Scientist: The target is the N-terminal SAM-like domain of a phage integrase from Thomasclavelia cocleata: MVFKNILNEVYYEYMEYEGKQVRGYNTIVYYENTMKNYIENSIGRMKIRFIKYKQLQDYFNELEKNKSHTTAVNAKKVIFATL

The starting binder is a nanobody, numbered sequentially along its chain: QVQLQESGGGLVQPGGSLRLSCAASGSVFSNAIMGWYRQAPGKQREPVAISYLDDDYEYAEPVKGRFTISRDNAQNKVYLQMNSLKPEDTAVYYCWLLNYLRPSDSWGQGTQVTVSS

Where do they meet?

Colleague: On a largely helical face of the target and its adjoining loops. The binder's CDR3 lies along target Ile43, Arg45, Met46, Gln55, Asp58, Tyr59 and Glu62, with binder Tyr100 making a backbone hydrogen bond to Ile43. CDR2 reaches target Lys47, Arg49, Phe50 and the N-terminus. All structures and binding outcomes here are computed predictions, not measurements.

Scientist: If we swap in Leu101Met, does the binder hold on any differently?

Colleague: Yes, its predicted hold weakens. Binder Leu101, in CDR3, rests against target Asp58, Tyr59 and Glu62, whereas the mutant has no reliable placement. Perhaps this spot prefers a compact, branched side chain to a long, flexible one.

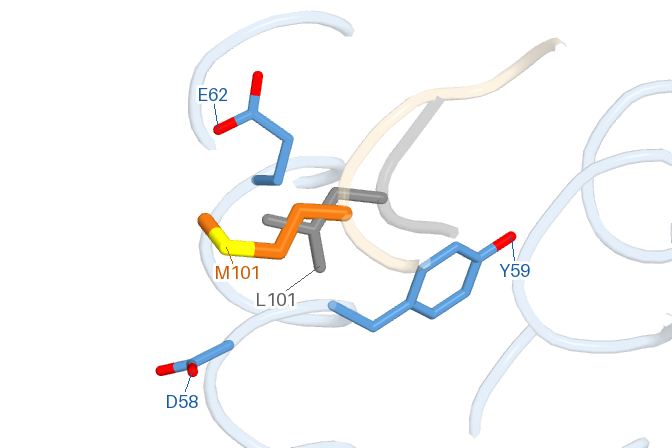
Leu101Met by target Asp58, Tyr59 and Glu62, with the old side chain gray, the new one orange and target residues blue. The close-ups each come from a single predicted structure, whose polar contacts are dashed; a bond that most other predictions lack is treated as absent in the text.

Scientist: Would Pro103Leu, also in CDR3, compromise the hold?

Colleague: Unlikely; the predicted hold stays about the same. Proline only grazes target Asn37, Tyr38, Asn41 and Ser42, while leucine leans on Tyr38 and Lys67. But binder Tyr100 loses its backbone hydrogen bond and Arg102 its salt bridge, so gains and losses may cancel.

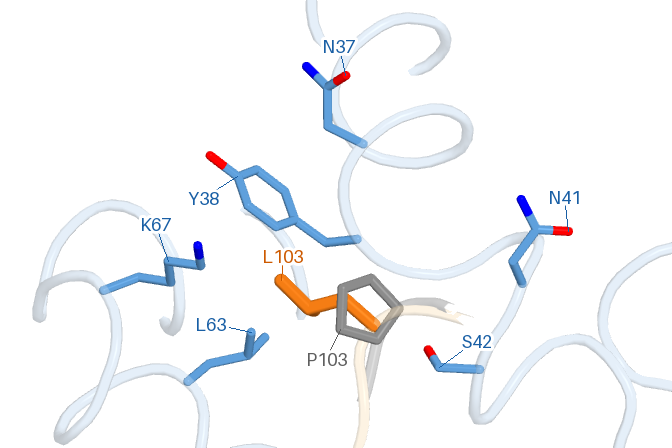
Pro103Leu near target Asn37, Tyr38, Asn41, Ser42 and Lys67.

Scientist: Is Leu53Phe, in CDR2, harmful or helpful?

Colleague: Neither, by the prediction. The ring turns a glancing touch on target Met46 into firm contact, and binder Pro47 and Ala60 meet target Met1. The added contact brings no evident benefit.

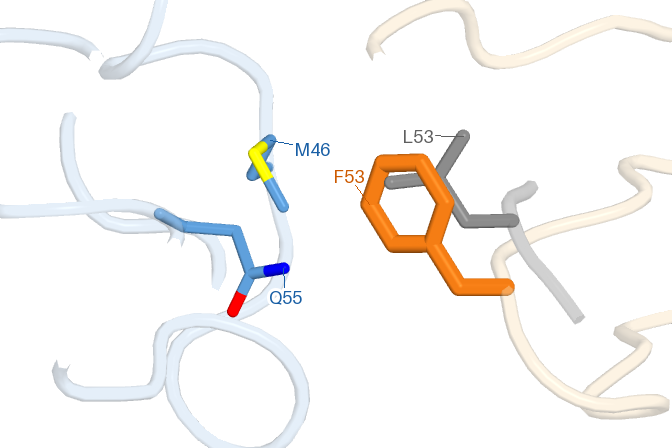
Leu53Phe beside target Met46 and Gln55.

Scientist: Does Leu101Phe change the hold?

Colleague: Yes, it is predicted to loosen. Leucine's fit against target Asp58, Tyr59 and Glu62 gives way to an uncertain binding position. The ring may be too bulky there.

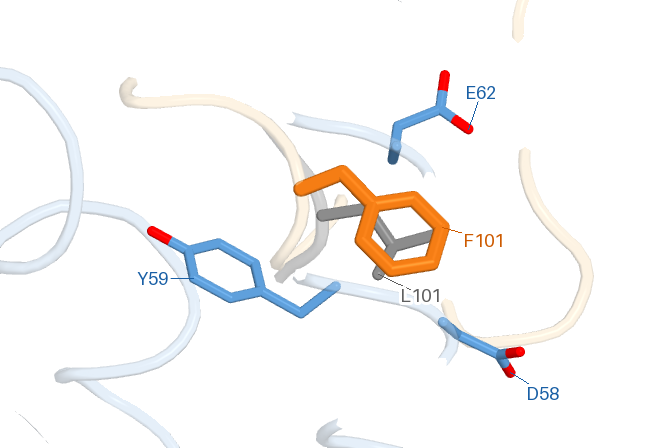
Leu101Phe beside target Asp58, Tyr59 and Glu62.

Scientist: Would Arg102Lys, in CDR3, weaken the grip?

Colleague: Probably not; the modelled grip is similar. Both side chains form a salt bridge with target Glu62, so either positive group seems to serve.

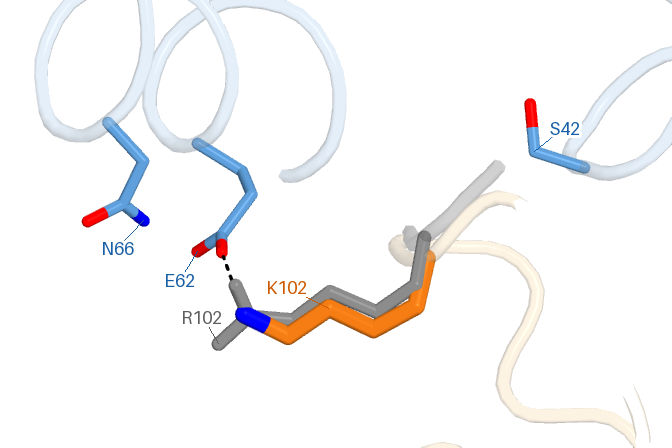
Arg102Lys near target Ser42, Glu62 and Asn66.

Scientist: Does Leu101Val help or hurt?

Colleague: Neither, as modelled. Valine keeps leucine's contacts with target Asp58, Tyr59 and Glu62, which fits a preference for compact, branched hydrophobic residues.

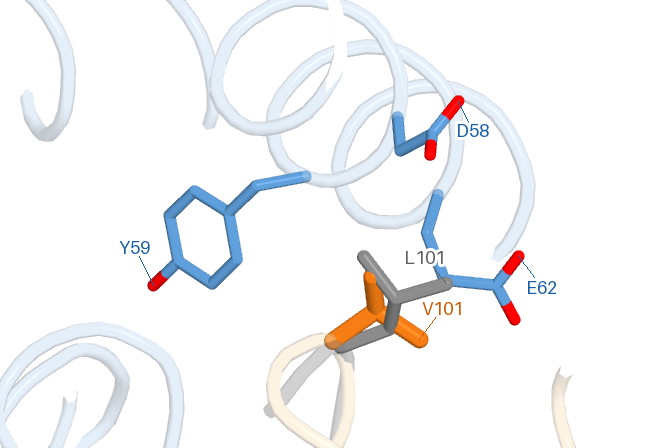
Leu101Val beside target Asp58, Tyr59 and Glu62.

Scientist: With Ser104Gln, does the binder hold on differently?

Colleague: Not really, in the prediction. At this CDR3 position both residues just brush target Asn41, so the longer polar side chain finds no new partner.

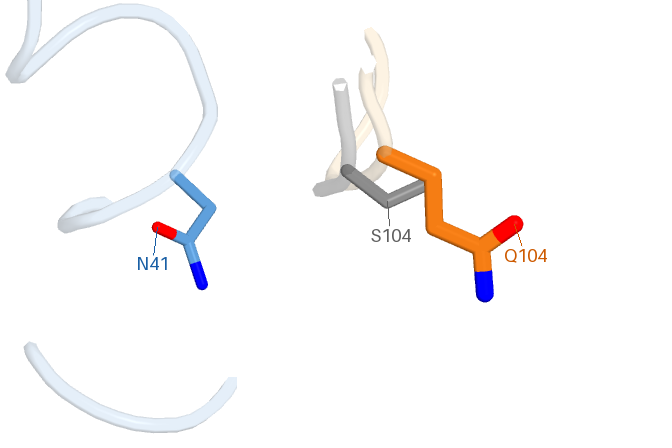
Ser104Gln near target Asn41.

Scientist: Would Tyr59Val, in the binder's CDR2, compromise binding?

Colleague: Unlikely; predicted binding hardly moves. Tyrosine skims target Val2 and valine makes no lasting contact, so that touch appears dispensable.

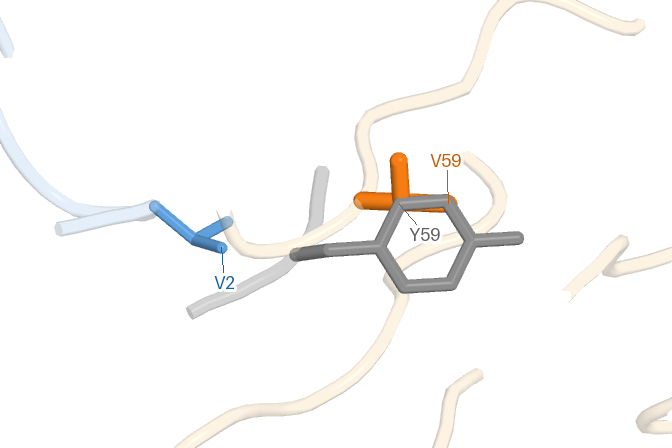
Binder edit Tyr59Val near target Val2.

Scientist: Are Tyr52Ile, Leu101Gln, Arg102Tyr and Asp105Gly together harmful or helpful?

Colleague: Harmful, the prediction says, and the mutant has no dependable docking position. In the incumbent, our best design so far and still the starting one, Tyr52 lies against target Lys47 and Leu101 against Asp58, Tyr59 and Glu62. Binder Arg102 and Asp105 form salt bridges with target Glu62 and Arg45. The edits remove both of those binder charges and make position 101 polar, but no single one can be blamed.

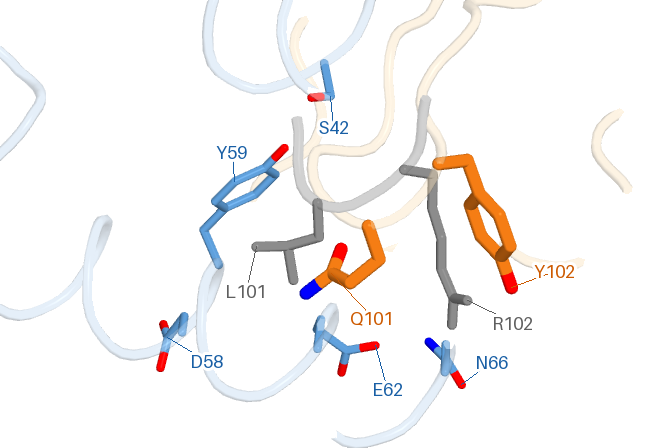
Leu101Gln and Arg102Tyr, with the mutant laid onto the earlier design's pose, near target Ser42, Asp58, Tyr59, Glu62 and Asn66.

Scientist: If we swap in Pro103Gly, does the hold change?

Colleague: Yes, it is predicted to be far better, and this mutant becomes the incumbent. Glycine retains only proline's faint contacts with target Asn41 and Ser42, while binder Leu53 gains contact with target Phe50. Replacing a rigid ring with a flexible backbone may let CDR3 settle more comfortably.

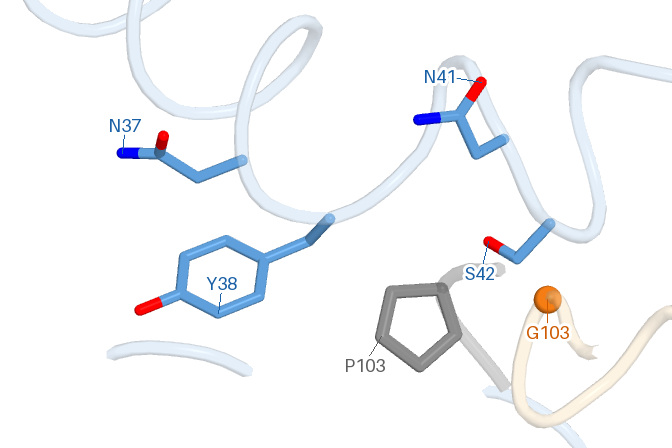
Pro103Gly near target Asn37, Tyr38, Asn41 and Ser42.

Scientist: Would Gly103Lys compromise that hold?

Colleague: Yes, severely, in the prediction. Glycine sits lightly by target Asn41 and Ser42, but with lysine the binder cannot be placed with confidence. Lost backbone freedom and a long, charged side chain could both contribute.

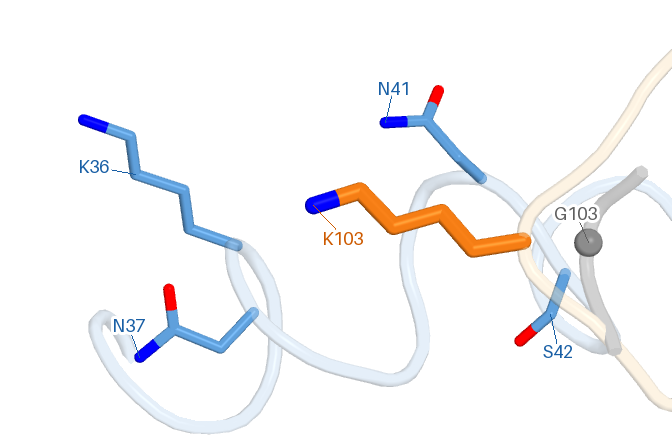
Gly103Lys near target Lys36, Asn37, Asn41 and Ser42.

Scientist: Is Asp54Asn, in CDR2, harmful or helpful?

Colleague: Neither, computationally. Both residues only graze target Phe50, and the negative charge seems unimportant here.

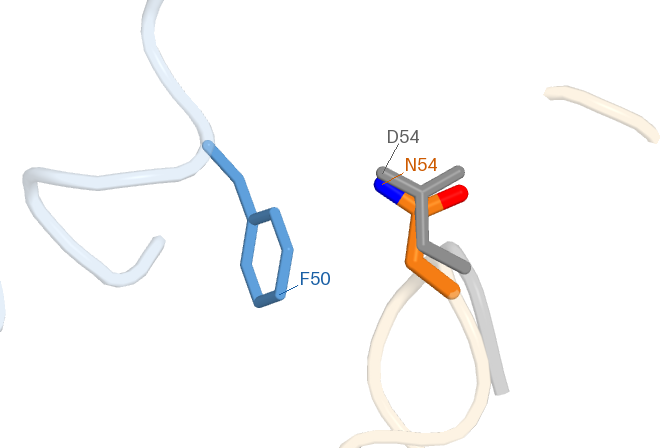
Asp54Asn near target Phe50.

Scientist: Does Asn31Met, in CDR1, alter the grip?

Colleague: Not really; the expected grip is much as before. Asparagine brushes target Lys54, whereas methionine rests on Gln55, apparently too peripheral a contact to matter.

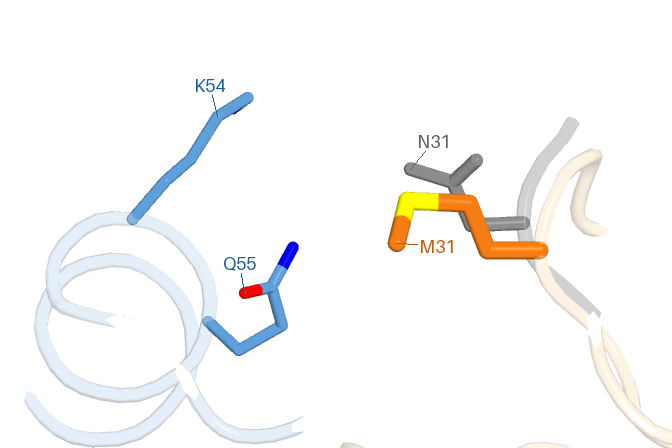
Asn31Met near target Lys54 and Gln55.

Scientist: Would Leu101Phe compromise the hold now that Gly103 is present?

Colleague: Yes, the predicted loss is large. Phenylalanine reaches the same target residues as leucine, Asp58, Tyr59 and Glu62. However, binder Tyr100 loses contact with target Gln55, and binder Arg102 no longer nestles against Glu62. The ring seems to fit at its neighbours' expense.

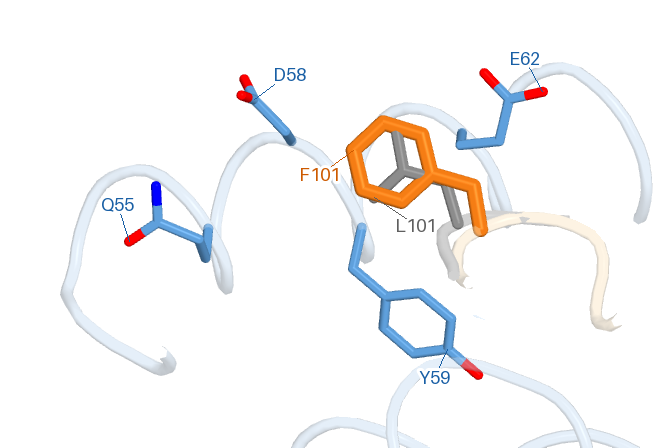
Leu101Phe among target Gln55, Asp58, Tyr59 and Glu62.

Scientist: Does Ile50Pro, in CDR2, help or hurt?

Colleague: It hurts predicted binding. The incumbent's Ile50 has no consistent target contact, and proline gains one with target Phe3, so contacts don't explain this. Proline lacks a backbone NH and might disturb the nanobody's strand.

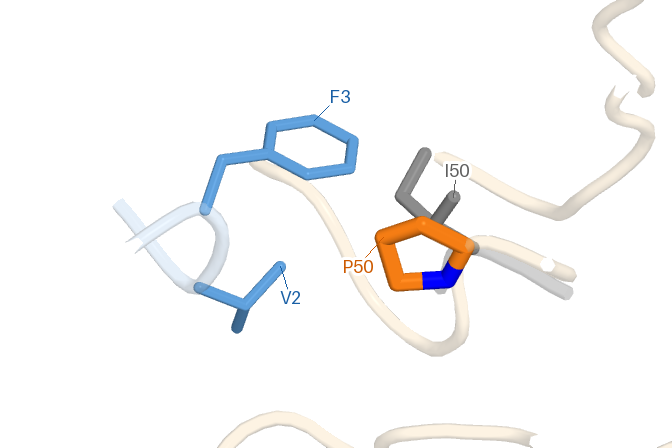
Ile50Pro near target Val2 and Phe3.

Scientist: With Leu98Ala, in CDR3, does the binder hold on differently?

Colleague: Yes, less well in the model. Leucine lies against target Arg45, which alanine scarcely reaches. Binder Ile33 shifts from target Met46 to Arg45, and although binder Asp54 gains target Phe50, binder Tyr52 and Tyr100 lose Phe50 and Gln55, respectively. Bulk at 98 probably supports the surrounding interface.

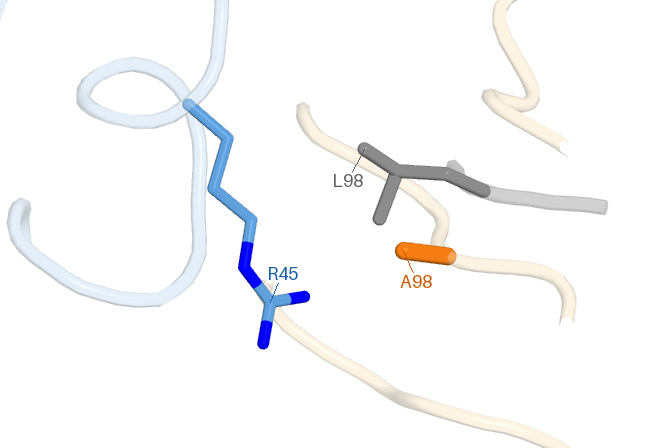
Leu98Ala beside target Arg45.

Scientist: Would Gly103Arg weaken the hold?

Colleague: Yes, it is predicted to be far weaker. As with lysine, glycine's light touch on target Asn41 and Ser42 gives way to no trustworthy placement. Leucine matches proline here, so size alone seems an incomplete explanation; positive charge near target Lys36 may add to the cost of losing glycine.

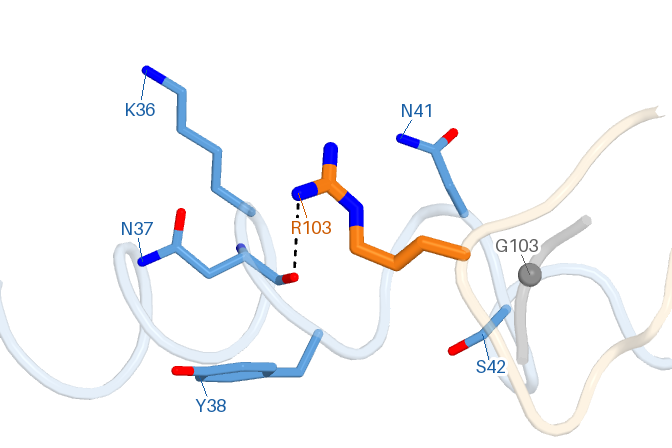
Gly103Arg near target Lys36, Asn37, Tyr38, Asn41 and Ser42.

Scientist: Are Ser30Pro, Leu53Phe, Asp56Glu and Leu98Phe together harmful or helpful?

Colleague: Helpful, by the prediction, and all four enter the incumbent. Binder position 30, in CDR1, stays clear of the target. Phe53 adds target Gln55 to leucine's Met46 and Phe50 contacts, and Phe98 adds Ser42 to Arg45. Glu56, in CDR2, stays against target Phe50 but lacks aspartate's salt bridges with Lys47 and Arg49, and binder Tyr52 also loses Lys47. Broader aromatic contact may outweigh those losses, but credit can't be assigned, and Leu53Phe alone is neutral in the starting design.

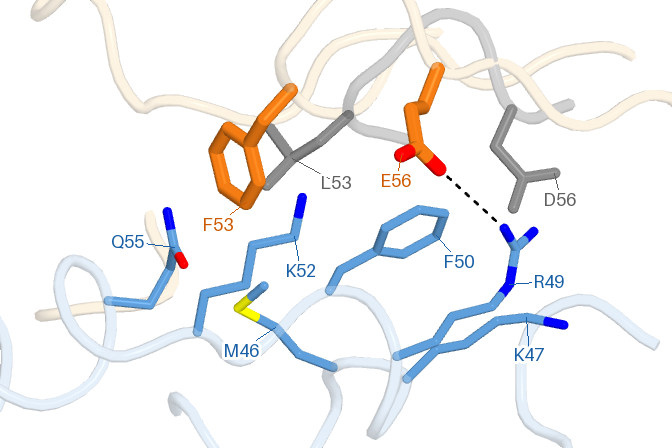
Leu53Phe and Asp56Glu near target Met46, Lys47, Arg49, Phe50, Lys52 and Gln55.

Scientist: If we swap in Ile33Val, in CDR1, does the hold change?

Colleague: Yes, the predicted hold improves, and the edit is kept. Valine preserves isoleucine's contact with target Met46, while binder Tyr52 regains target Lys47 and binder Pro47 and Glu58 meet target Met1. Trimming one carbon may let the surfaces seat more closely.

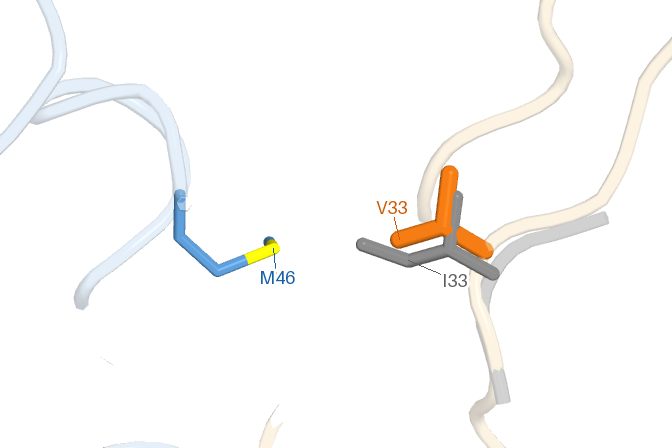
Ile33Val beside target Met46.

Scientist: Which design comes out best overall?

Colleague: That mutant, which carries Ser30Pro, Ile33Val, Leu53Phe, Asp56Glu, Leu98Phe and Pro103Gly. It has a confidently modelled interface and is predicted to bind far better than the start: QVQLQESGGGLVQPGGSLRLSCAASGSVFPNAVMGWYRQAPGKQREPVAISYFDDEYEYAEPVKGRFTISRDNAQNKVYLQMNSLKPEDTAVYYCWLFNYLRGSDSWGQGTQVTVSS

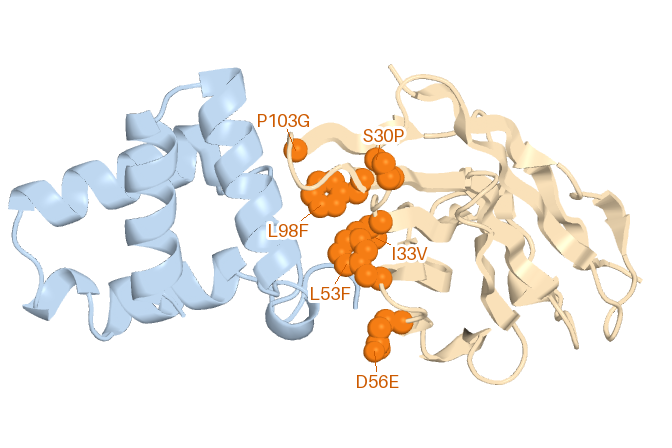
The final complex, with the target pale blue, the binder pale orange and side chains that differ from the start as orange spheres.

Scientist: So what does this target want from a binder?

Colleague: The predictions favor a CDR3 with Tyr100 hydrogen-bonded to the backbone of target Ile43, a compact, branched leucine or valine at 101, and glycine at 103. They favor a substantial hydrophobic residue at 98 against target Arg45. The modelled charge pairs are arginine or lysine at 102 with target Glu62, and binder Asp105, Glu56 and Glu58 with target Arg45, Arg49 and Lys47, respectively, though their individual worth is untested.

In the best design, binder Val33, Tyr52 and Phe53 cover the patch formed by target Met46 and Phe50, while binder Pro47, Ile50 and Trp96 meet the target's N-terminus. Binder positions 31, 54, 59 and 104 tolerate the edits tried. The predictions argue against methionine or phenylalanine at 101, lysine or arginine at 103, alanine at 98 and proline at 50.